The target was the conjugal transfer protein TraB from Streptomyces, possibly a single domain of it.

Target sequence: MDAQHETEVTLDDTLDVLEELTAQSFKAHETCNKLAAKARDLRYELDDLAADLRSTHNVIGRLTGAAMAKLAESMELLARKADEMATKSLTAAELSESAENAMFDAYRPLQQATEDAGLAVPAARVHNEN

Starting nanobody, numbered sequentially along the chain: QVQLVESGGGLVQAGASLRLSCAASGSSVSDGLIMIGWYRQAPGKQRELVAAITARDGKLNYADSVKGRFTISRDRAKNMVYLQMNSLKPEDTAVYYCNFLRLLGGELQHSWGQGTQVTVSS

The predicted pose of the binder on its target:
């Protein structure tokens, strides 16, 4: 059984995935912050429009104003959901970075000891992936 | 326990620069350190990440709204973290908080400072 060799390949692959997850989670955090900001900008514009339309004192203004107010409510709900997603994405980045640290702490001493001994650190693997 | 104290805030005109400082103190400040960040909170808004630096490899992350204008940096010897803020805009008005994220005893822990106010006038 070749478990130690497979473990090294698996650890490299896992670290690569974690590094990508960390990067994508930071990106998602920023995207969600932008979404929340845009949704709130629209919510405030729609609230203003709804108030203007309600002041016209006719059926068309009343119906259109009510629709704008409902849309503003939906934009605020969207902004709150985007805030939640931004928080969760940042937490995911934090957890992924902590997992990278744990993997490095376990992996780095093995790699350094092999290099110090002058032996090929699974030479085909390291060489081919540089 | 890590204590964080921010300084360097103030009232400035649009286009000006400020440098925020965060002094970290306490025993073993670097133990379990995952990430250092600057956050900001404007009135009526959620606290948001502005800039972060990962402890393991120094990777930087910035909010899009501050890229190219703000720079996070760290002086490990002095346990200081900085945020250089250039080309300030009124939209940057907020309380700015320094944060150390550490993994201690298997748990993620955020340490926050008291914050420093930055106000940018037109």
């Amino acid at each position: 059984m070749d478990a130690q060799h497979e473990t090294e390949v698996t650890l490299d692959d896992t670290l690569d995935v974690l590094e990508e997850l960390t990067a994508q989670s930071f990106k998602a955090h920023e995207t969600c912050n932008k979404l929340a900001a845009k949704a709130r900008d629209l919510r405030y514009e729609l609230d203003d429009l709804a108030a203007d339309l309600r002041s016209t004192h006719n059926v068309i203004g009343r119906l259109t104003g009510a629709a704008m107010a409902k849309l503003a409510e939906s934009m605020e709900l969207l902004a709150r959901k985007a805030d939640e997603m931004a928080t969760k994405s940042l937490t995911a980045a934090e957890l992924s970075e902590s997992a990278e640290n744990a993997m490095f702490d376990a992996y780095r001493p093995l790699q350094q000891a092999t290099e110090d001994a002058g032996l090929a650190v699974p030479a085909a693997r390291v060489h081919n992936e540089n | 326990q890590v204590q964080l104290v921010e300084s360097g805030g103030g009232l400035v005109q649009a286009g000006a620069s400020l440098r925020l400082s965060c002094a970290a103190s306490g025993s073993s400040v670097s133990d379990g350190l995952i990430m250092i960040g600057w956050y900001r909170q404007a009135p009526g808004k959620q606290r948001e990440l502005v800039a972060a630096i990962t402890a393991r490899d120094g990777k930087l992350n910035y909010a899009d709204s501050v890229k190219g204008r703000f720079t996070i940096s760290r002086d490990r010897a002095k346990n200081m973290v900085y945020l250089q803020m250039n080309s300030l805009k009124p939209e940057d008005t907020a309380v700015y908080y320094c944060n150390f994220l550490r993994l201690l005893g298997g748990e993620l822990q955020h340490s926050w400072g008291q914050g420093t106010q930055v106000t940018v006038s037109s």

All structures and binding outcomes described here were computed, and none was measured.

Trial 1 introduced I34G, R56H and N61A into the starting nanobody, and predicted affinity fell sharply. The binder's I34 had rested against target E97 and S98, and its N61 against F26. Its R56 had formed salt bridges with E19 and E100, hydrogen-bonded to N101 and leaned on F104. The variant could not be placed reliably, perhaps because these shorter side chains gave up too much contact together.

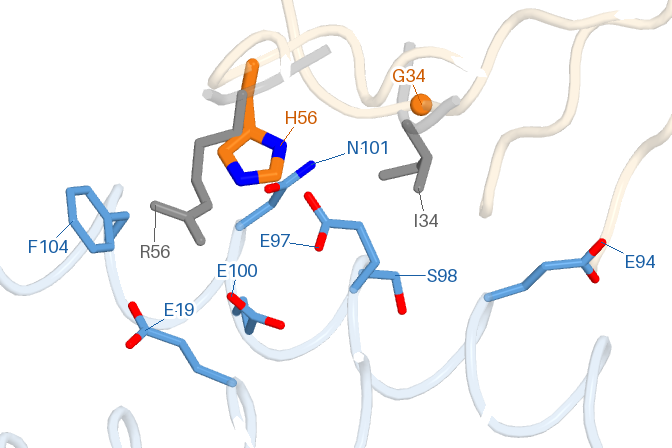
Binder mutations R56H and I34G are laid onto the earlier pose near E19, E97, S98 and E100, with old side chains gray, new ones orange and target residues blue. Each close-up shows one of several predicted models, with close polar atoms joined by dashes; some don't hold up in repeat predictions, and the text doesn't count them.

Trial 2, with M35F, D57E and L108D, scored far below the starting design. No dependable binding arrangement emerged. The binder's M35 had touched target F26, D57 had sat near the like charges of E97 and E100, and L108 had met L95. Glutamate preserved the charge conflict while aspartate replaced a hydrophobic contact with another acid, plausibly a poor match for this acidic surface.

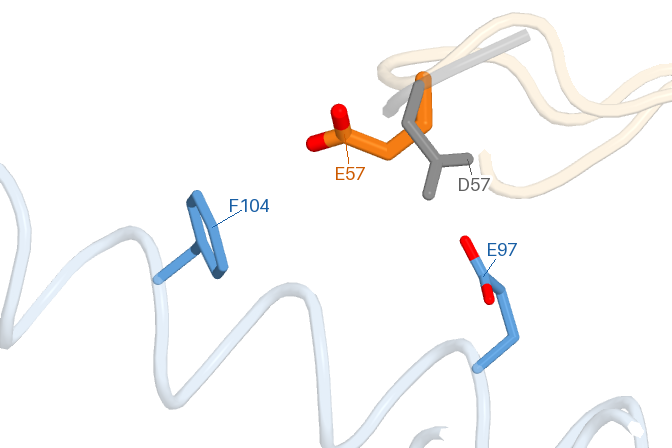
Binder mutation D57E is overlaid on the earlier pose beside target E97 and F104.

In trial 3, L33S, R56K and L103R were predicted to impair binding. The binder's S33 and R103 gained hydrogen bonds to target N101 and S98, respectively, which the leucines had only grazed. K56 kept the salt bridge to E100 and the contact with F104, but lost E19 and N101. Arginine's broad guanidinium group can engage more partners than lysine's amine, and that loss may have outweighed the gains.

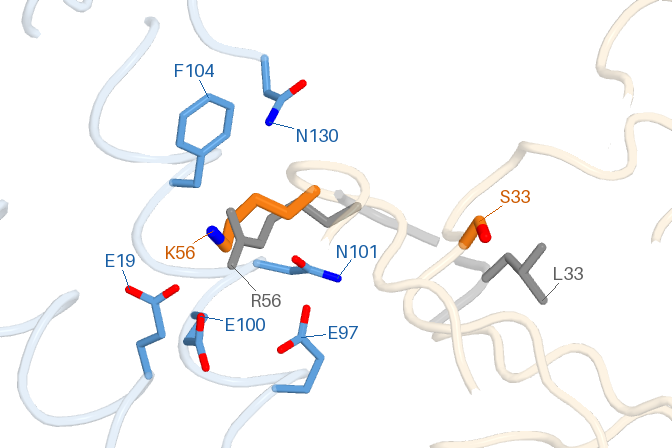
Binder mutations R56K and L33S appear with target E19, E100, N101 and F104.

Trial 4 combined M35R, R56N and L101K. The modelled interaction became much weaker, and its geometry was uncertain. Charged side chains replaced the binder's hydrophobic contacts with target F26 and E94, while neutral N56 could not reproduce arginine's salt bridges. Adding positive charge was evidently not sufficient, even against an acidic target.

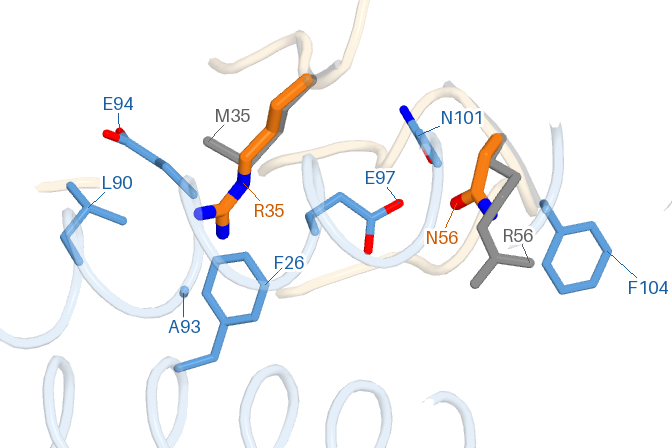
Binder mutations R56N and M35R are superimposed on the earlier pose near target F26, E97, N101 and F104.

With T54V, D57T and L108M, trial 5 left predicted affinity essentially unchanged. The binder's V54 lay against target E97, as the similarly shaped threonine had. T57 removed the charge conflict but found no lasting partner, M108 traded L95 for E94 and S98, and R56 added a salt bridge to E97. These changes brought no net benefit, so the starting nanobody remained the best design so far.

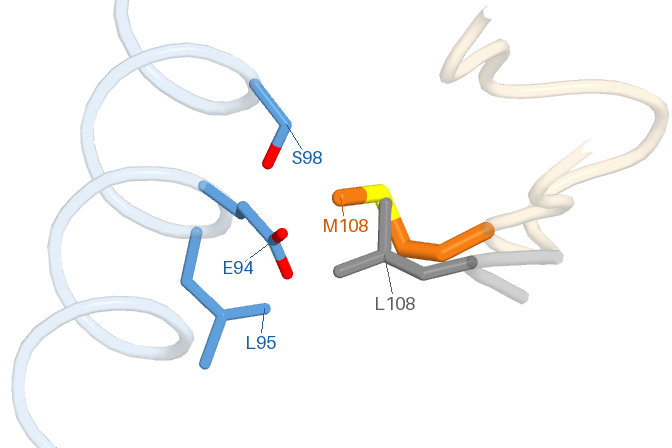
Binder mutation L108M is shown among target E94, L95 and S98.

Predicted affinity was far lower after I34L, T54I and R56P in trial 6. The variant had no trustworthy placement. The first two mutations reshaped the binder side chains touching target E97. Proline, a likely culprit, removed the charge that had paired with E19 and E100 and also restricted the backbone of the CDR2 loop.

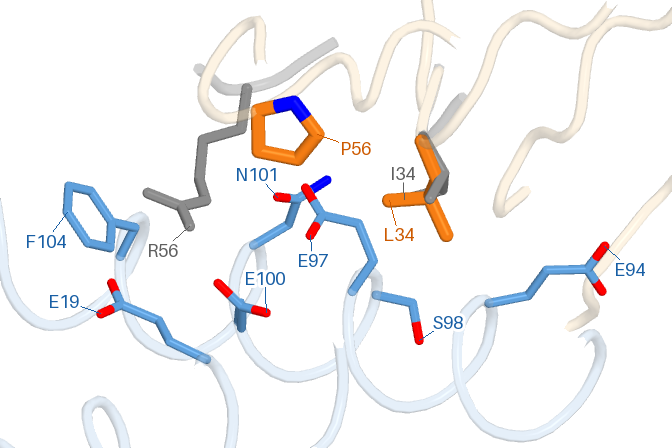
Binder mutations R56P and I34L are set onto the earlier pose near target E19, E97, S98 and E100.

Trial 7 tested L33G, T54E and K59E, which scored well below the best design so far. The binder's T54 had contacted target E97, while L33 and K59 had only brushed N101 and E19. Without a credible complex, the cause could only be inferred: both new glutamates would have faced acids, and glycine may have loosened CDR1.

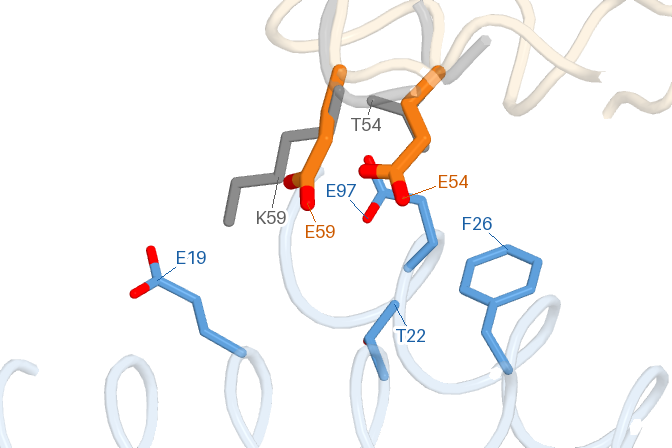
Binder mutations T54E and K59E are mapped onto the earlier pose with target E19, T22, F26 and E97.

In trial 8, I34V, K59G and L108R caused a large decrease in predicted affinity. The complex was left unresolved. Valine shortened the binder side chain lying on target E97 and S98, glycine removed a positive charge near E19, and arginine put a charge where leucine had met the hydrophobic L95. Their individual effects could not be separated.

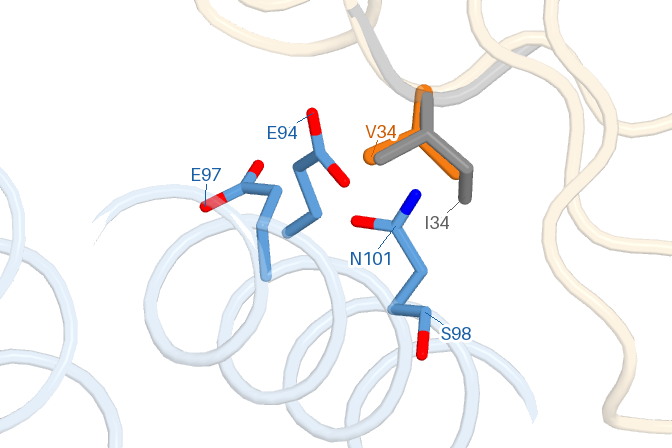
Binder mutation I34V is laid onto the earlier pose beside target E94, E97, S98 and N101.

In trial 9, D31E, I34V and L103Y increased predicted affinity. The binder's V34 preserved the contacts with target E97 and S98, suggesting that valine alone had not caused the previous drop. Y103 settled against S98, which the smaller leucine had hardly reached, while position 31 still had no steady partner. Binder K59 also gained a salt bridge to E19, although D57 now lay near that acid too. The larger aromatic surface and new ion pair may both have helped. All three mutations were carried forward in the new best design so far.

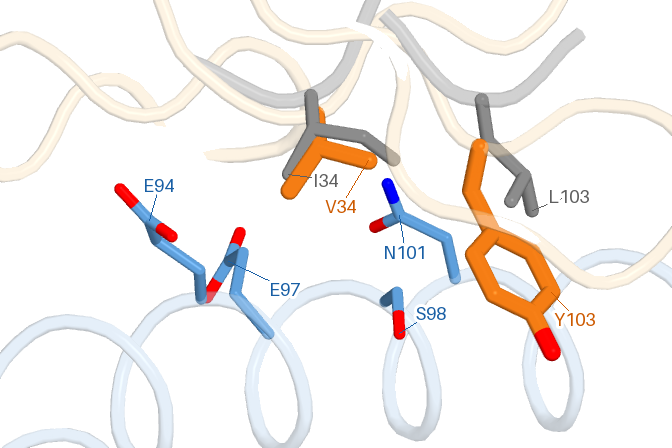
Binder mutations I34V and L103Y are shown with target E94, E97, S98 and N101.

Trial 10 added T54I, D57E and L108I to that design, and the modelled interaction weakened. The binder's I54 touched target F26 as well as E97, and I108 met E94 and L95 just as leucine had in the parent. However, E57 remained near the negative E19 and E100, and K59 lost its salt bridge to E19. That loss may have mattered more than the added hydrophobic contact.

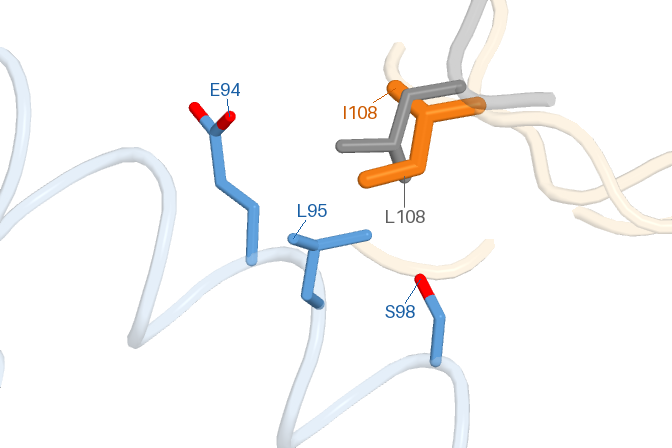
Binder mutation L108I appears beside target E94, L95 and S98.

The mutations of trial 11, T54Y, K59Y and N61L, were predicted to impair binding severely. No convincing complex was obtained. Tyrosine at binder position 59 could not keep the salt bridge to target E19, and at position 54 it may have been too bulky beside E97. Leucine might have suited F26, which N61 had touched, but any benefit was hidden.

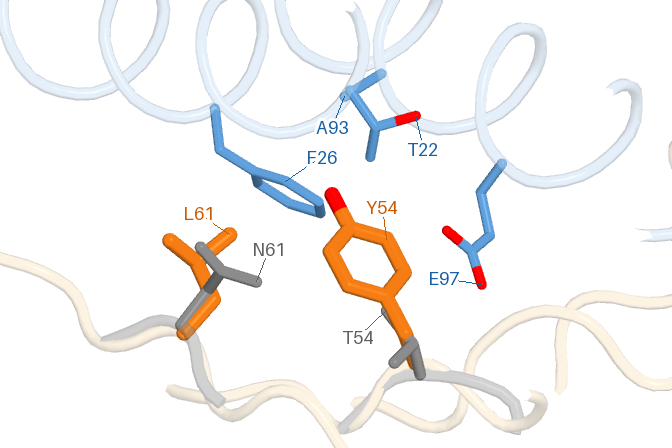
Binder mutations T54Y and N61L are overlaid on the earlier pose near target T22, F26, A93 and E97.

Trial 12 made R56H, N61Q and L101I, and predicted affinity dropped steeply. The binder's Q61 and I101 retained the contacts with target F26 and E94. H56 still touched E100, N101 and F104, with a backbone hydrogen bond to N101, but the salt bridges to E19 and E100 disappeared. Histidine is shorter than arginine and mostly neutral, so the result suggested that this site needed charge as well as contact.

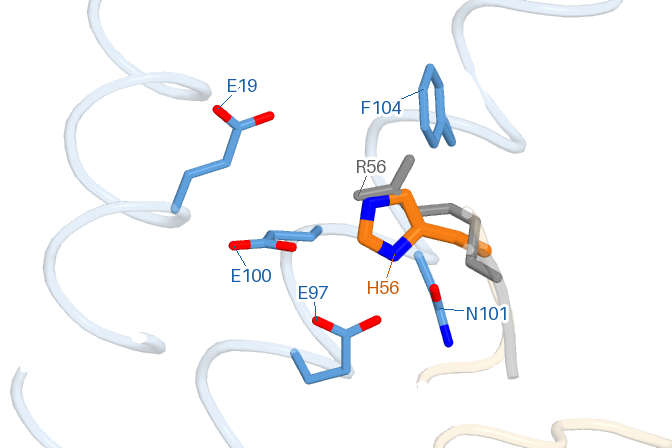
Binder mutation R56H is shown among target E19, E97, E100, N101 and F104.

R56A, N61Y and H110F together scored far below the best design so far in trial 13. The nanobody bound in a different pose. Its A56 touched target A92 in place of arginine's partners, and Y61 moved from F26 to V17. F110, replacing a histidine that had skimmed E94, met M103 and V126 and formed backbone hydrogen bonds with H127 and E129. These contacts apparently could not make up for the original interface.

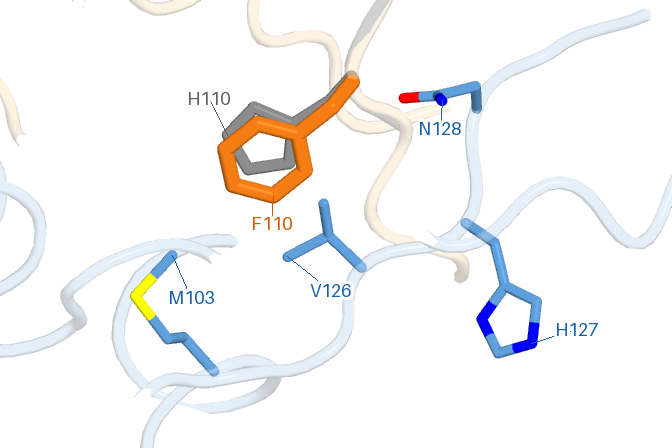
Binder mutation H110F is shown by target M103, V126, H127 and N128, with the old binder laid onto the new pose.

Predicted affinity rose in trial 14, which introduced V34D, D57K and E107G. The binder's D57 had faced the like charges of target E19, E97 and E100, whereas K57 formed salt bridges with E19 and E100. D34 gave up valine's contact with E97 but stayed against S98 and hydrogen-bonded to both S98 and N101. Position 107 made no stable contact before or after. Turning repulsion into attraction and adding polar partners were both plausible causes, though neither was tested alone. All three mutations were kept.

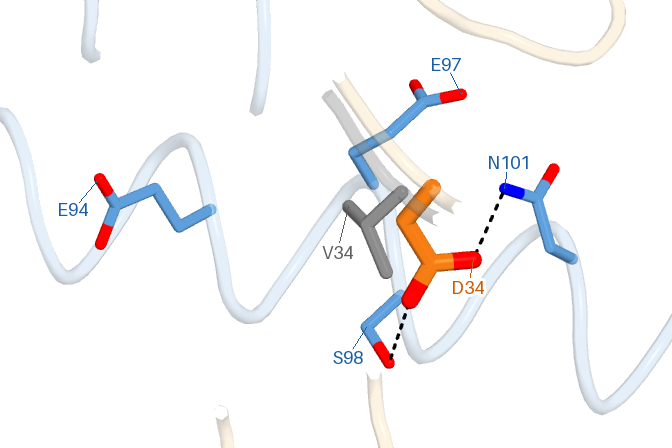
Binder mutation V34D appears with target E94, E97, S98 and N101.

Trial 15 applied K57L, Y103F and L108M to this updated design, and predicted affinity was much lower. The binding mode became uncertain. Leucine could not maintain the salt bridges from binder position 57 to target E19 and E100, and phenylalanine removed the hydroxyl from the ring resting on S98. M108, replacing the leucine against E94 and L95, had been tolerated in trial 5, which made the lost charge a stronger suspect.

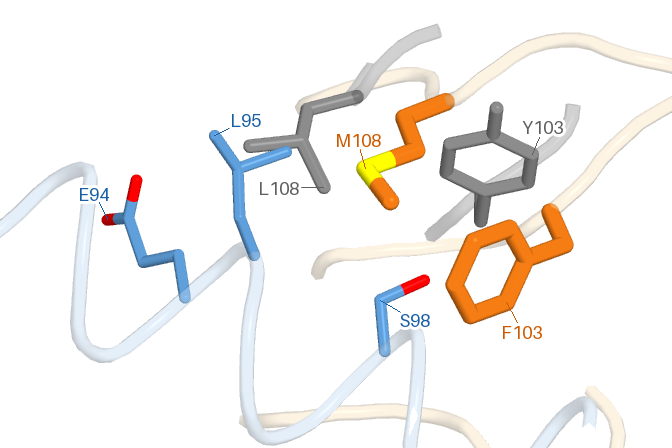
Binder mutations L108M and Y103F are superimposed on the earlier pose near target E94, L95 and S98.

The best design overall came from trial 14. It differed from the start by D31E, I34D, D57K, L103Y and E107G, had a confidently modelled interface, and scored far above the starting nanobody.

Final sequence: QVQLVESGGGLVQAGASLRLSCAASGSSVSEGLDMIGWYRQAPGKQRELVAAITARKGKLNYADSVKGRFTISRDRAKNMVYLQMNSLKPEDTAVYYCNFLRYLGGGLQHSWGQGTQVTVSS

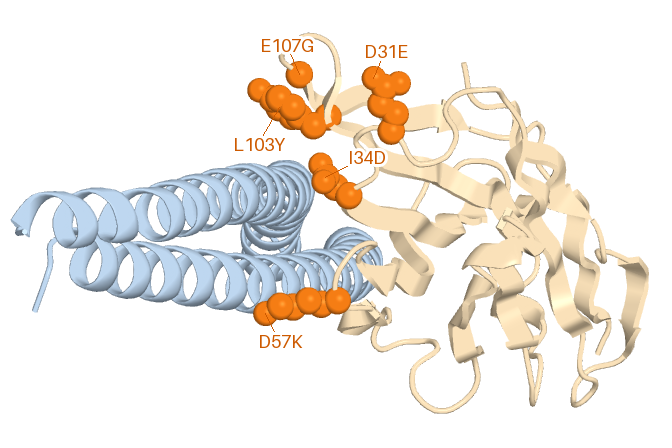
The whole final complex is shown with the target pale blue, the binder pale orange and the side chains that differ from the start as orange spheres.

Against this helical, acidic surface, the predictions favored long, positively charged side chains in CDR2: binder R56 paired with target E100, K57 with E19 and E100, and K59 with E19. R56 also engaged N101 and F104, and every variant that replaced it scored lower, although always with other mutations present. Target S98 and N101 suited a short hydrogen-bonding side chain at binder position 34, with the aromatic Y103 lying against S98.

Elsewhere, the favored design used uncharged side chains: binder M35, framework L49 and N61 around target F26, the small T54 against E97, and L101 and L108 along E94 and L95. Its framework D64 added a salt bridge to target K34. The predictions argued against acids facing E19, E97 or E100, large side chains at binder position 54, charges at the hydrophobic positions 35, 101 and 108, and giving up the CDR2 salt bridges.